# A nanobody against the bacterial ribonuclease P protein

The binder covers a patch of the bacterial ribonuclease P protein component where a helix carrying basic and aromatic side chains meets a partly acidic loop and nearby strands. All structures and binding outcomes described here are computed predictions, not measurements.

Target sequence: MKTLILPKTLLLVKPWQYKKVYDQGKRVRGHNFTLIYLPNSTAGNKLGISIHGVRQAVCRNRIKRIIREFFRQHRDFIEPFSDVVVAVRPGFVPNSPQEVEAAVSALLARRKWAGKETDSGAVAMKVS

Starting nanobody (VHH): EVQLVESGGRLVRTGGSLRLSCAASGFTFSEYSMGWFRQAPGKEREVVAAISSRSPMAWHADSVKGRFTISRDNAKNTVYLQMNSLKPEDTAVYYCAARGADLIYDNGEIYWGQGTQVTVSS

Co-folded model of the target and the binder:
């Protein structure tokens, strides 16, 4: 059974922390969300959540809780360890941590295994 | 030297089950993302499942979701593909693949096994 404790020190809370990731981070775009990550030379990933276009606080807070639970279960999902912002747009409405896992796993699988980015010597792969 | 050795491919009937294994050596297994690919005659090799290195997350292609399950055992340096409810269209050579887990600085080479044949009869 995985540890379910998520210390607050693993969260990005200050606007300047988010700005640094937005300014310098690498982006991987998914359906109605983007992962933005910047290596941090620390002992683990840190999570920030940025929600755009969702007006109701109850809805925003629910999305944040679900994404935090996903991170609690999958702390080491980015290598090297990074400050990671999950930038959510309207339409990304997960109902469980497993739905976040499915969306993130598909995105990272595409990032890792899509050969179309470098054609020379690579095997063509269909990851969509 | 990186080595990936697949095993477990064979002839099975439609609806049957099969588990593929891939034994890995020559690299630090926990630092690599692993994948299963398949290639049917005359078709491009396609990814059917992938699994990340640490805090592993599994991904499955829509064509196999709910039927196939990728897993890894870092203590045994082995990745698995459990295949259930097999269909004739699953007939292919299945390849184990490895690539470094680094998502930022590593656009490194994909290492491939030699493949194992899976044939699903009607």
């Amino acid at each position: 059974m995985k540890t379910l404790i998520l210390p607050k020190t693993l969260l990005l809370v200050k606007p300047w922390q988010y700005k640094k990731v937005y300014d310098q981070g690498k982006r991987v775009r998914g359906h109605n969300f983007t992962l933005i990550y910047l290596p941090n030379s620390t002992a683990g990933n840190k999570l920030g959540i940025s929600i755009h276009g969702v007006r109701q606080a109850v809805c925003r807070n629910r999305i944040k809780r679900i994404i935090r639970e996903f991170f609690r279960q999958h702390r080491d999902f980015i290598e090297p360890f990074s400050d990671v912002v999950v930038a959510v747009r309207p339409g990304f409405v997960p109902n469980s941590p497993q739905e976040v896992e499915a969306a993130v796993s598909a995105l990272l699988a595409r990032r890792k295994w899509a050969g179309k980015e470098t054609d020379s010597g690579a095997v063509a792969m269909k990851v969509s | 030297e990186v080595q990936l050795v697949e095993s477990g491919g064979r002839l099975v009937r439609t609806g049957g089950s099969l588990r593929l294994s891939c034994a890995a050596s020559g690299f630090t297994f926990s630092e690599y993302s692993m994948g299963w690919f398949r290639q049917a005659p005359g078709k491009e090799r396609e990814v059917v499942a992938a699994i990340s290195s640490r805090s592993p997350m599994a991904w499955h292609a829509d064509s196999v979701k709910g039927r196939f399950t990728i897993s890894r055992d870092n203590a045994k340096n082995t990745v698995y593909l459990q295949m259930n409810s097999l269909k004739p269209e699953d007939t292919a050579v299945y390849y184990c693949a490895a690539r470094g887990a680094d998502l930022i600085y590593d656009n490194g080479e994909i290492y491939w096994g030699q493949g194992t044949q899976v044939t699903v009869s009607s």

Residues are numbered sequentially along each chain, not by an antibody scheme. Of the binder's three variable loops, CDR2 lies against target His74, Glu79 and the helix around Ser105, while CDR3 reaches from target Lys112 and Trp113 to Tyr37 and Pro39. Each trial modifies the incumbent, the best design so far, and its substitutions carry forward only if the variant ranks better.

## Around target Glu79 and Arg111

Trial 1 combines S33F in CDR1 with L103P in CDR3 and ranks far worse than the start. Binder Ser33 only grazes target Lys112 and Trp113, whereas Leu103 rests against target Tyr37 and Ile78 and pairs its backbone with that of Glu79. No reliable pose emerges for the variant. Proline, lacking an amide hydrogen, could disrupt that pairing, but neither substitution is tested alone.

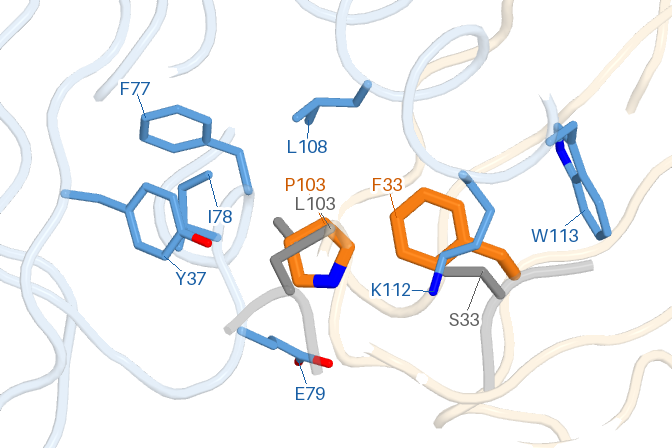
S33F and L103P near target Tyr37, Glu79 and Trp113, with old side chains gray, new ones orange and target residues blue. Here and below, any dashes link polar atoms that lie close in one sampled model; the description keeps to bonds found in a majority of the models.

Trial 2, R54Y in CDR2, is predicted to impair binding severely. Binder Arg54 lies against target Glu79 and forms a salt bridge with it. Tyrosine cannot supply the positive charge, which may be why the variant has no convincing placement.

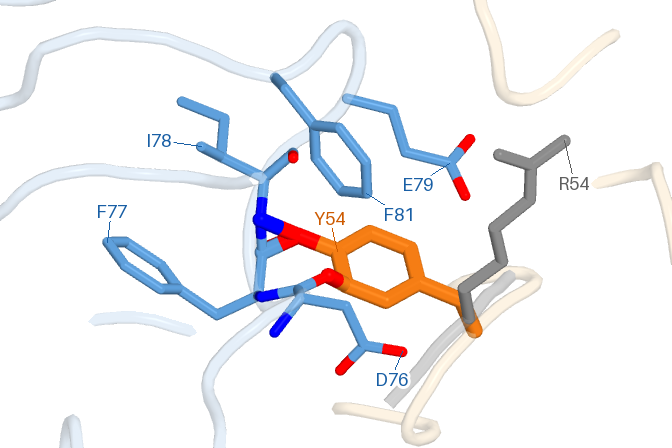
R54Y beside target Asp76, Glu79 and Phe81.

Trial 3 makes N107W in CDR3 and underperforms heavily in silico. Binder Asn107 just brushes target Arg111, and tryptophan finds no lasting partner. The binder shifts, gaining some packing but losing its contacts with target Met125 and a hydrogen bond to Lys112. The large ring seems to disturb the fit indirectly.

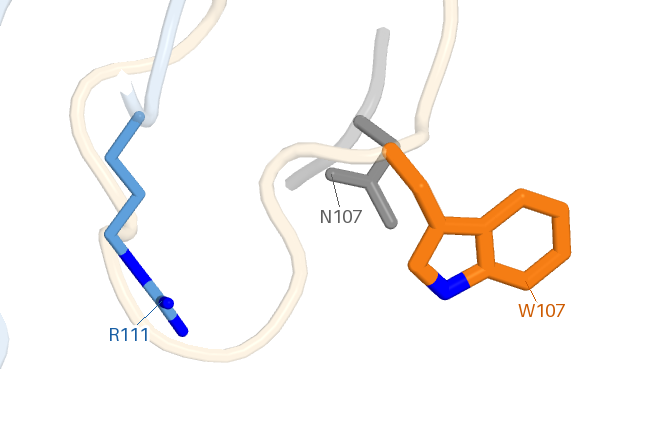
N107W near target Arg111.

## CDR2 and the target helix

Trial 4 pairs M57L in CDR2 with R99K in CDR3 and ranks better, becoming the incumbent. Binder Met57 touches target Phe70, His74, Phe77, Glu101 and Val104, of which leucine here keeps His74 and Phe77. Like arginine, binder Lys99 lies against target Lys112 and Trp113 and hydrogen-bonds to the Lys112 backbone. Contacts elsewhere come and go, with binder Ala50 now meeting target Trp113, but none clearly explains the gain.

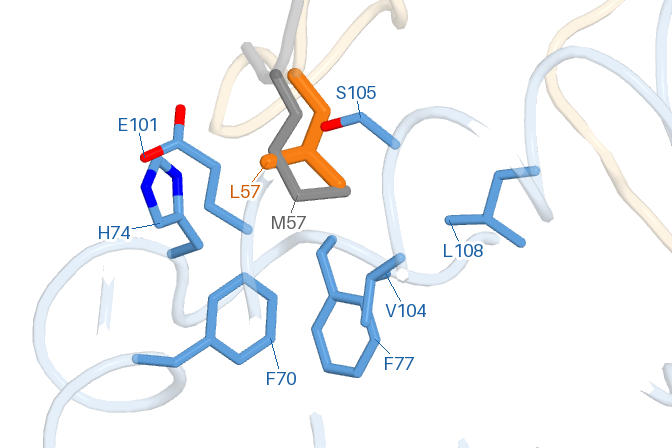
M57L among target Phe70, His74, Phe77 and Val104.

With S55A in trial 5, the modelled interface deteriorates. The hydroxyl of binder Ser55, in CDR2, hydrogen-bonds to the target backbone at His74 and Phe77. Alanine fits against target His74 and Asp76 but cannot make those bonds, the likely cause of the decline.

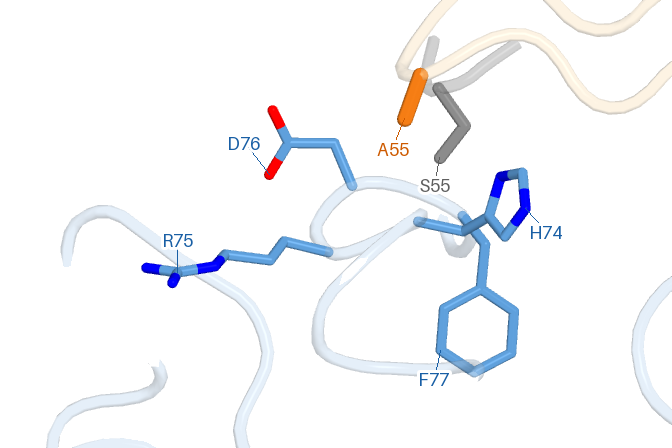
S55A beside the target loop from His74 to Phe77.

Trial 6 introduces A50Y, and the variant is expected to be a much weaker binder. Ala50, at the base of CDR2, sits directly against target Trp113. Tyrosine leaves the pose unresolved, suggesting too little room there for another ring.

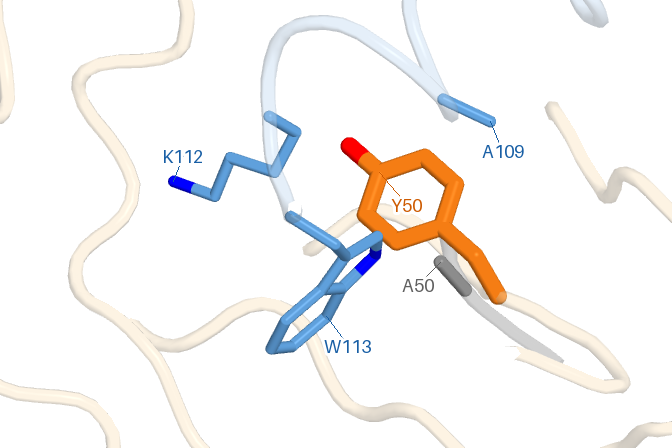
A50Y near target Ala109, Lys112 and Trp113.

Trial 7, W59I in CDR2, ranks far worse. Binder Trp59 spreads across Ser105, Ala106 and Ala109 of the target helix, and with isoleucine no dependable complex is predicted. These small target residues plausibly offer a shallow surface that a broad indole covers better than a short, branched chain.

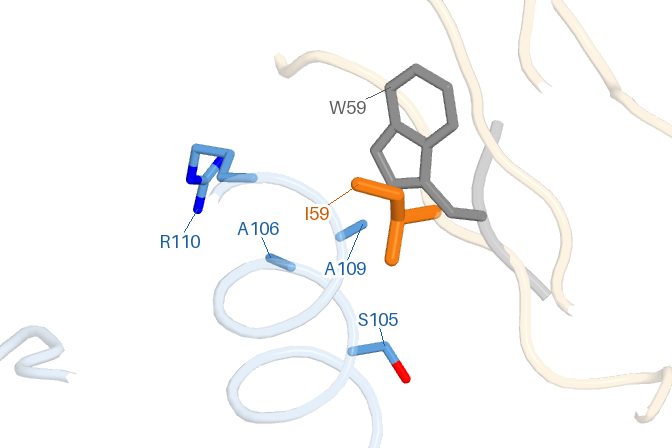
W59I facing target Ser105, Ala106 and Ala109.

## Target Lys112, Trp113 and the His74 loop

In trial 8, S33Y outperforms the incumbent in silico and is carried forward. Where serine hardly reaches target Lys112 and Trp113, the CDR1 tyrosine lies against both. Its ring probably fills spare space beside the lysine's hydrocarbon stem and the indole. Since an aromatic residue fits here, L103P becomes the likelier cause of the loss in trial 1.

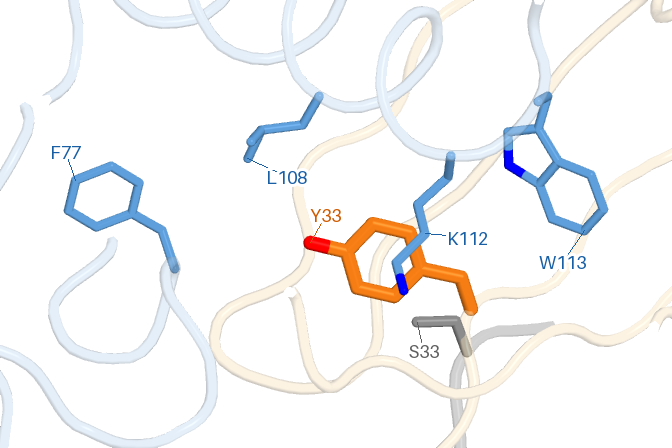
S33Y beside target Leu108, Lys112 and Trp113.

Trial 9 tests S55G, which is predicted to impair binding. Glycine keeps a backbone hydrogen bond to target His74 but gives up serine's packing and its bonds to the target backbone at Arg75 and Asp76. Together with the alanine result, this points to the hydroxyl as the useful feature.

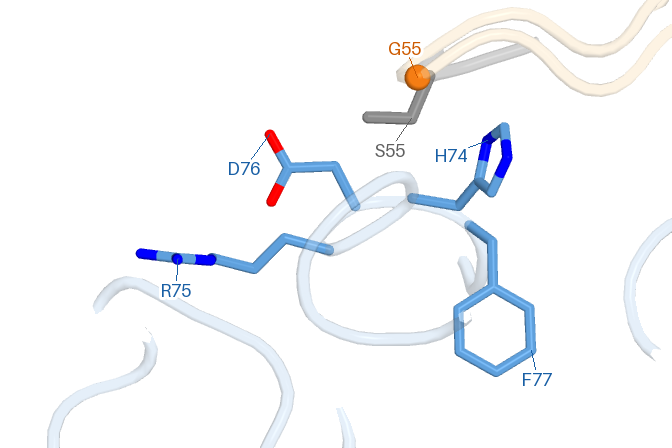
S55G alongside target His74, Arg75 and Asp76.

Trial 10 brings A98V and G100W into CDR3, and the modelled interface deteriorates sharply. Binder Ala98 has only glancing contact with target Trp113, while the Gly100 backbone hydrogen-bonds to target Lys112. The variant cannot be placed with confidence. Added bulk or the loss of glycine's conformational freedom could distort the loop, though the two substitutions cannot be separated.

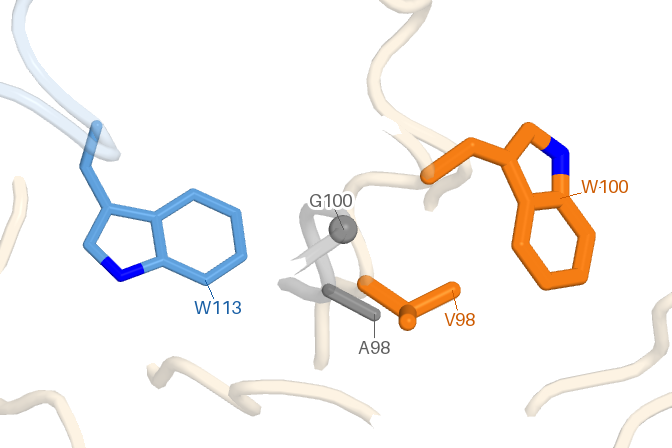
A98V and G100W near target Trp113.

Trial 11, combining L57F and L103I, ranks far worse. Binder Phe57 trades leucine's contact with target Phe77 for Val104, and binder Ile103 keeps the backbone hydrogen bonds but leaves target Lys112. The pose shifts, costing binder Ser55 its bonds to target His74 and Asp76, and binder Asp106 its salt bridge to target Lys112. Both positions stay hydrophobic, so shape probably matters at one or both.

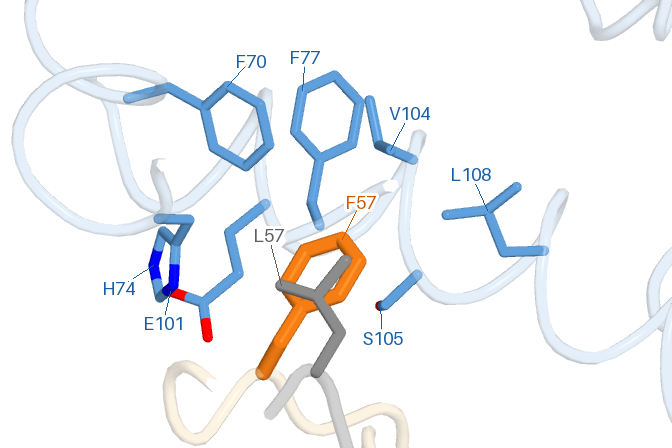
L57F among target Phe70, His74, Phe77 and Val104.

## From the target strands back to the helix

Trial 12 places D102Q in CDR3 and underperforms in silico. Glutamine, like aspartate, touches target Pro80 and bonds through its backbone to Lys112. Nearby polar contacts are gained, but binder Ile104 loses target Tyr37 and binder Tyr105 loses target Pro80. That lost packing may be responsible, as may removing a negative charge near the basic helix.

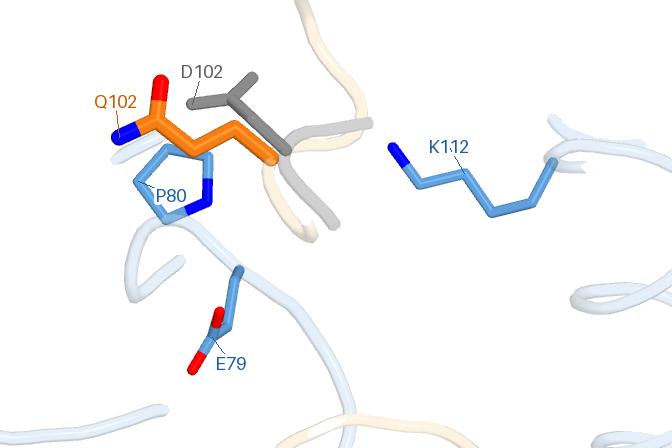
D102Q near target Glu79, Pro80 and Lys112.

With K99Y and A101H in CDR3, the trial 13 variant is expected to be a far weaker binder. Binder Lys99 engages target Lys112 and Trp113, and the small Ala101 nestles against target Glu79. Two rings may crowd this stretch, but without a trustworthy pose or separate tests, the cause stays uncertain.

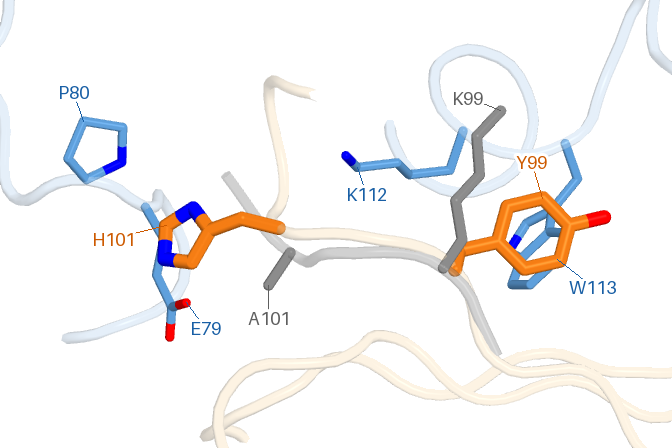
K99Y and A101H laid onto the earlier design's pose, near target Glu79, Lys112 and Trp113.

Trial 14, I104F in CDR3, is predicted to improve binding and gives the new incumbent. Isoleucine contacts target Tyr37, Pro39 and Pro80. Phenylalanine leaves Pro80 but adds target Gly25, Lys26 and Leu38, with a hydrogen bond from its backbone to Lys26. The flat ring appears to cover the strands more fully. Binder Asp106 also gains a salt bridge to target Arg111, although CDR2 loses some backbone hydrogen bonding.

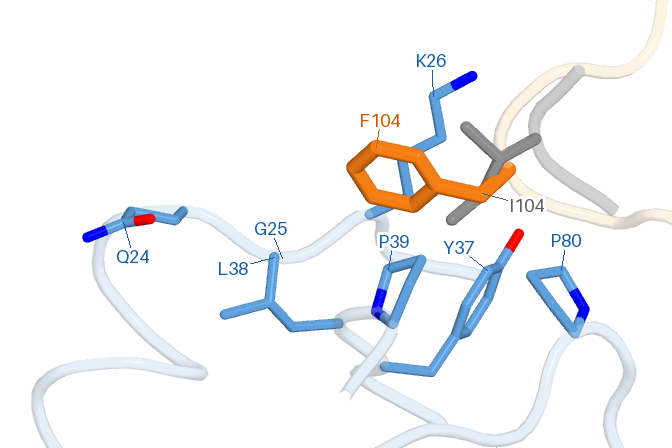
I104F against target Gly25, Lys26, Tyr37 and Pro39.

Trial 15 joins Y33G in CDR1 with P56D in CDR2 and ranks much worse. Binder Tyr33 leans on target Lys112, while Pro56 scarcely meets target His74. The variant finds no well-defined pose. Losing the aromatic contact, losing proline's rigidity or adding an acid near the acidic target loop could each contribute.

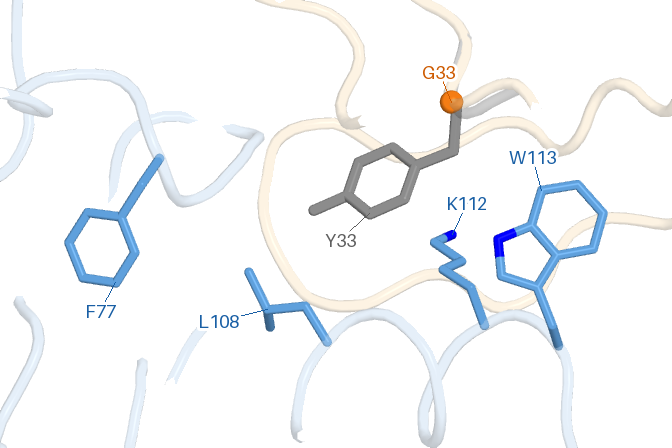
Y33G laid onto the earlier design's pose, beside target Lys112 and Trp113.

Trial 16 applies L57M and leaves predicted binding essentially unchanged, so leucine stays. Both side chains contact target Phe70, His74, Phe77 and Glu101, with methionine reaching Val104 in place of Ser105. This tie suggests that R99K supplies the gain in trial 4, although the surrounding design now differs.

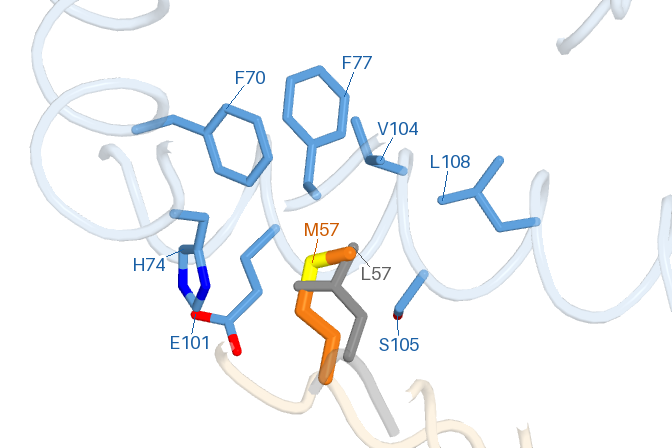
L57M among target Phe70, Phe77, Val104 and Ser105.

## The whole interface

The best design is the trial 14 variant, which carries S33Y, M57L, R99K and I104F. It ranks far better than the start, and its interface is predicted with confidence.

Final sequence: EVQLVESGGRLVRTGGSLRLSCAASGFTFSEYYMGWFRQAPGKEREVVAAISSRSPLAWHADSVKGRFTISRDNAKNTVYLQMNSLKPEDTAVYYCAAKGADLFYDNGEIYWGQGTQVTVSS

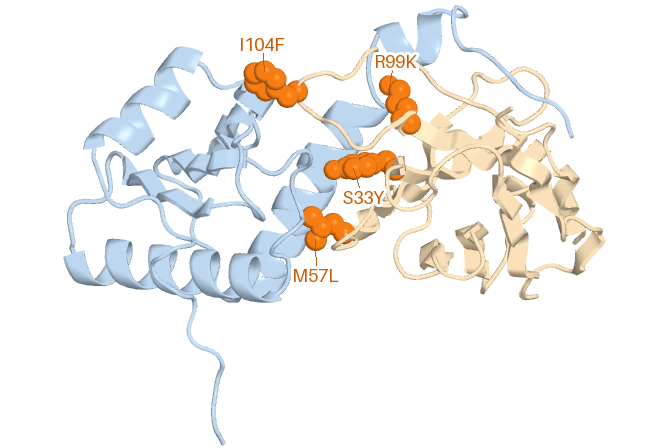
The final complex, with the target pale blue, the binder pale orange and side chains that differ from the start as orange spheres.

The predictions favor aromatic binder residues at distinct sites: Tyr33 against target Lys112, Trp59 along the helix and Phe104 over the strands. They also favor leucine or methionine at binder position 57, beside target Phe70 and Phe77, and retaining Leu103 with its backbone pairing to target Glu79. The preferred polar features on the binder are Arg54 for its salt bridge, the Ser55 hydroxyl for the target loop's backbone, Asp102 and probably Lys99.

On the same computed evidence, binder position 50 is best kept small where it meets target Trp113, and tryptophan is best avoided at 107. Added bulk across binder positions 98 to 101, aspartate at 56, phenylalanine at 57 and proline or isoleucine at 103 also look unfavorable, though those cautions rest only on paired substitutions.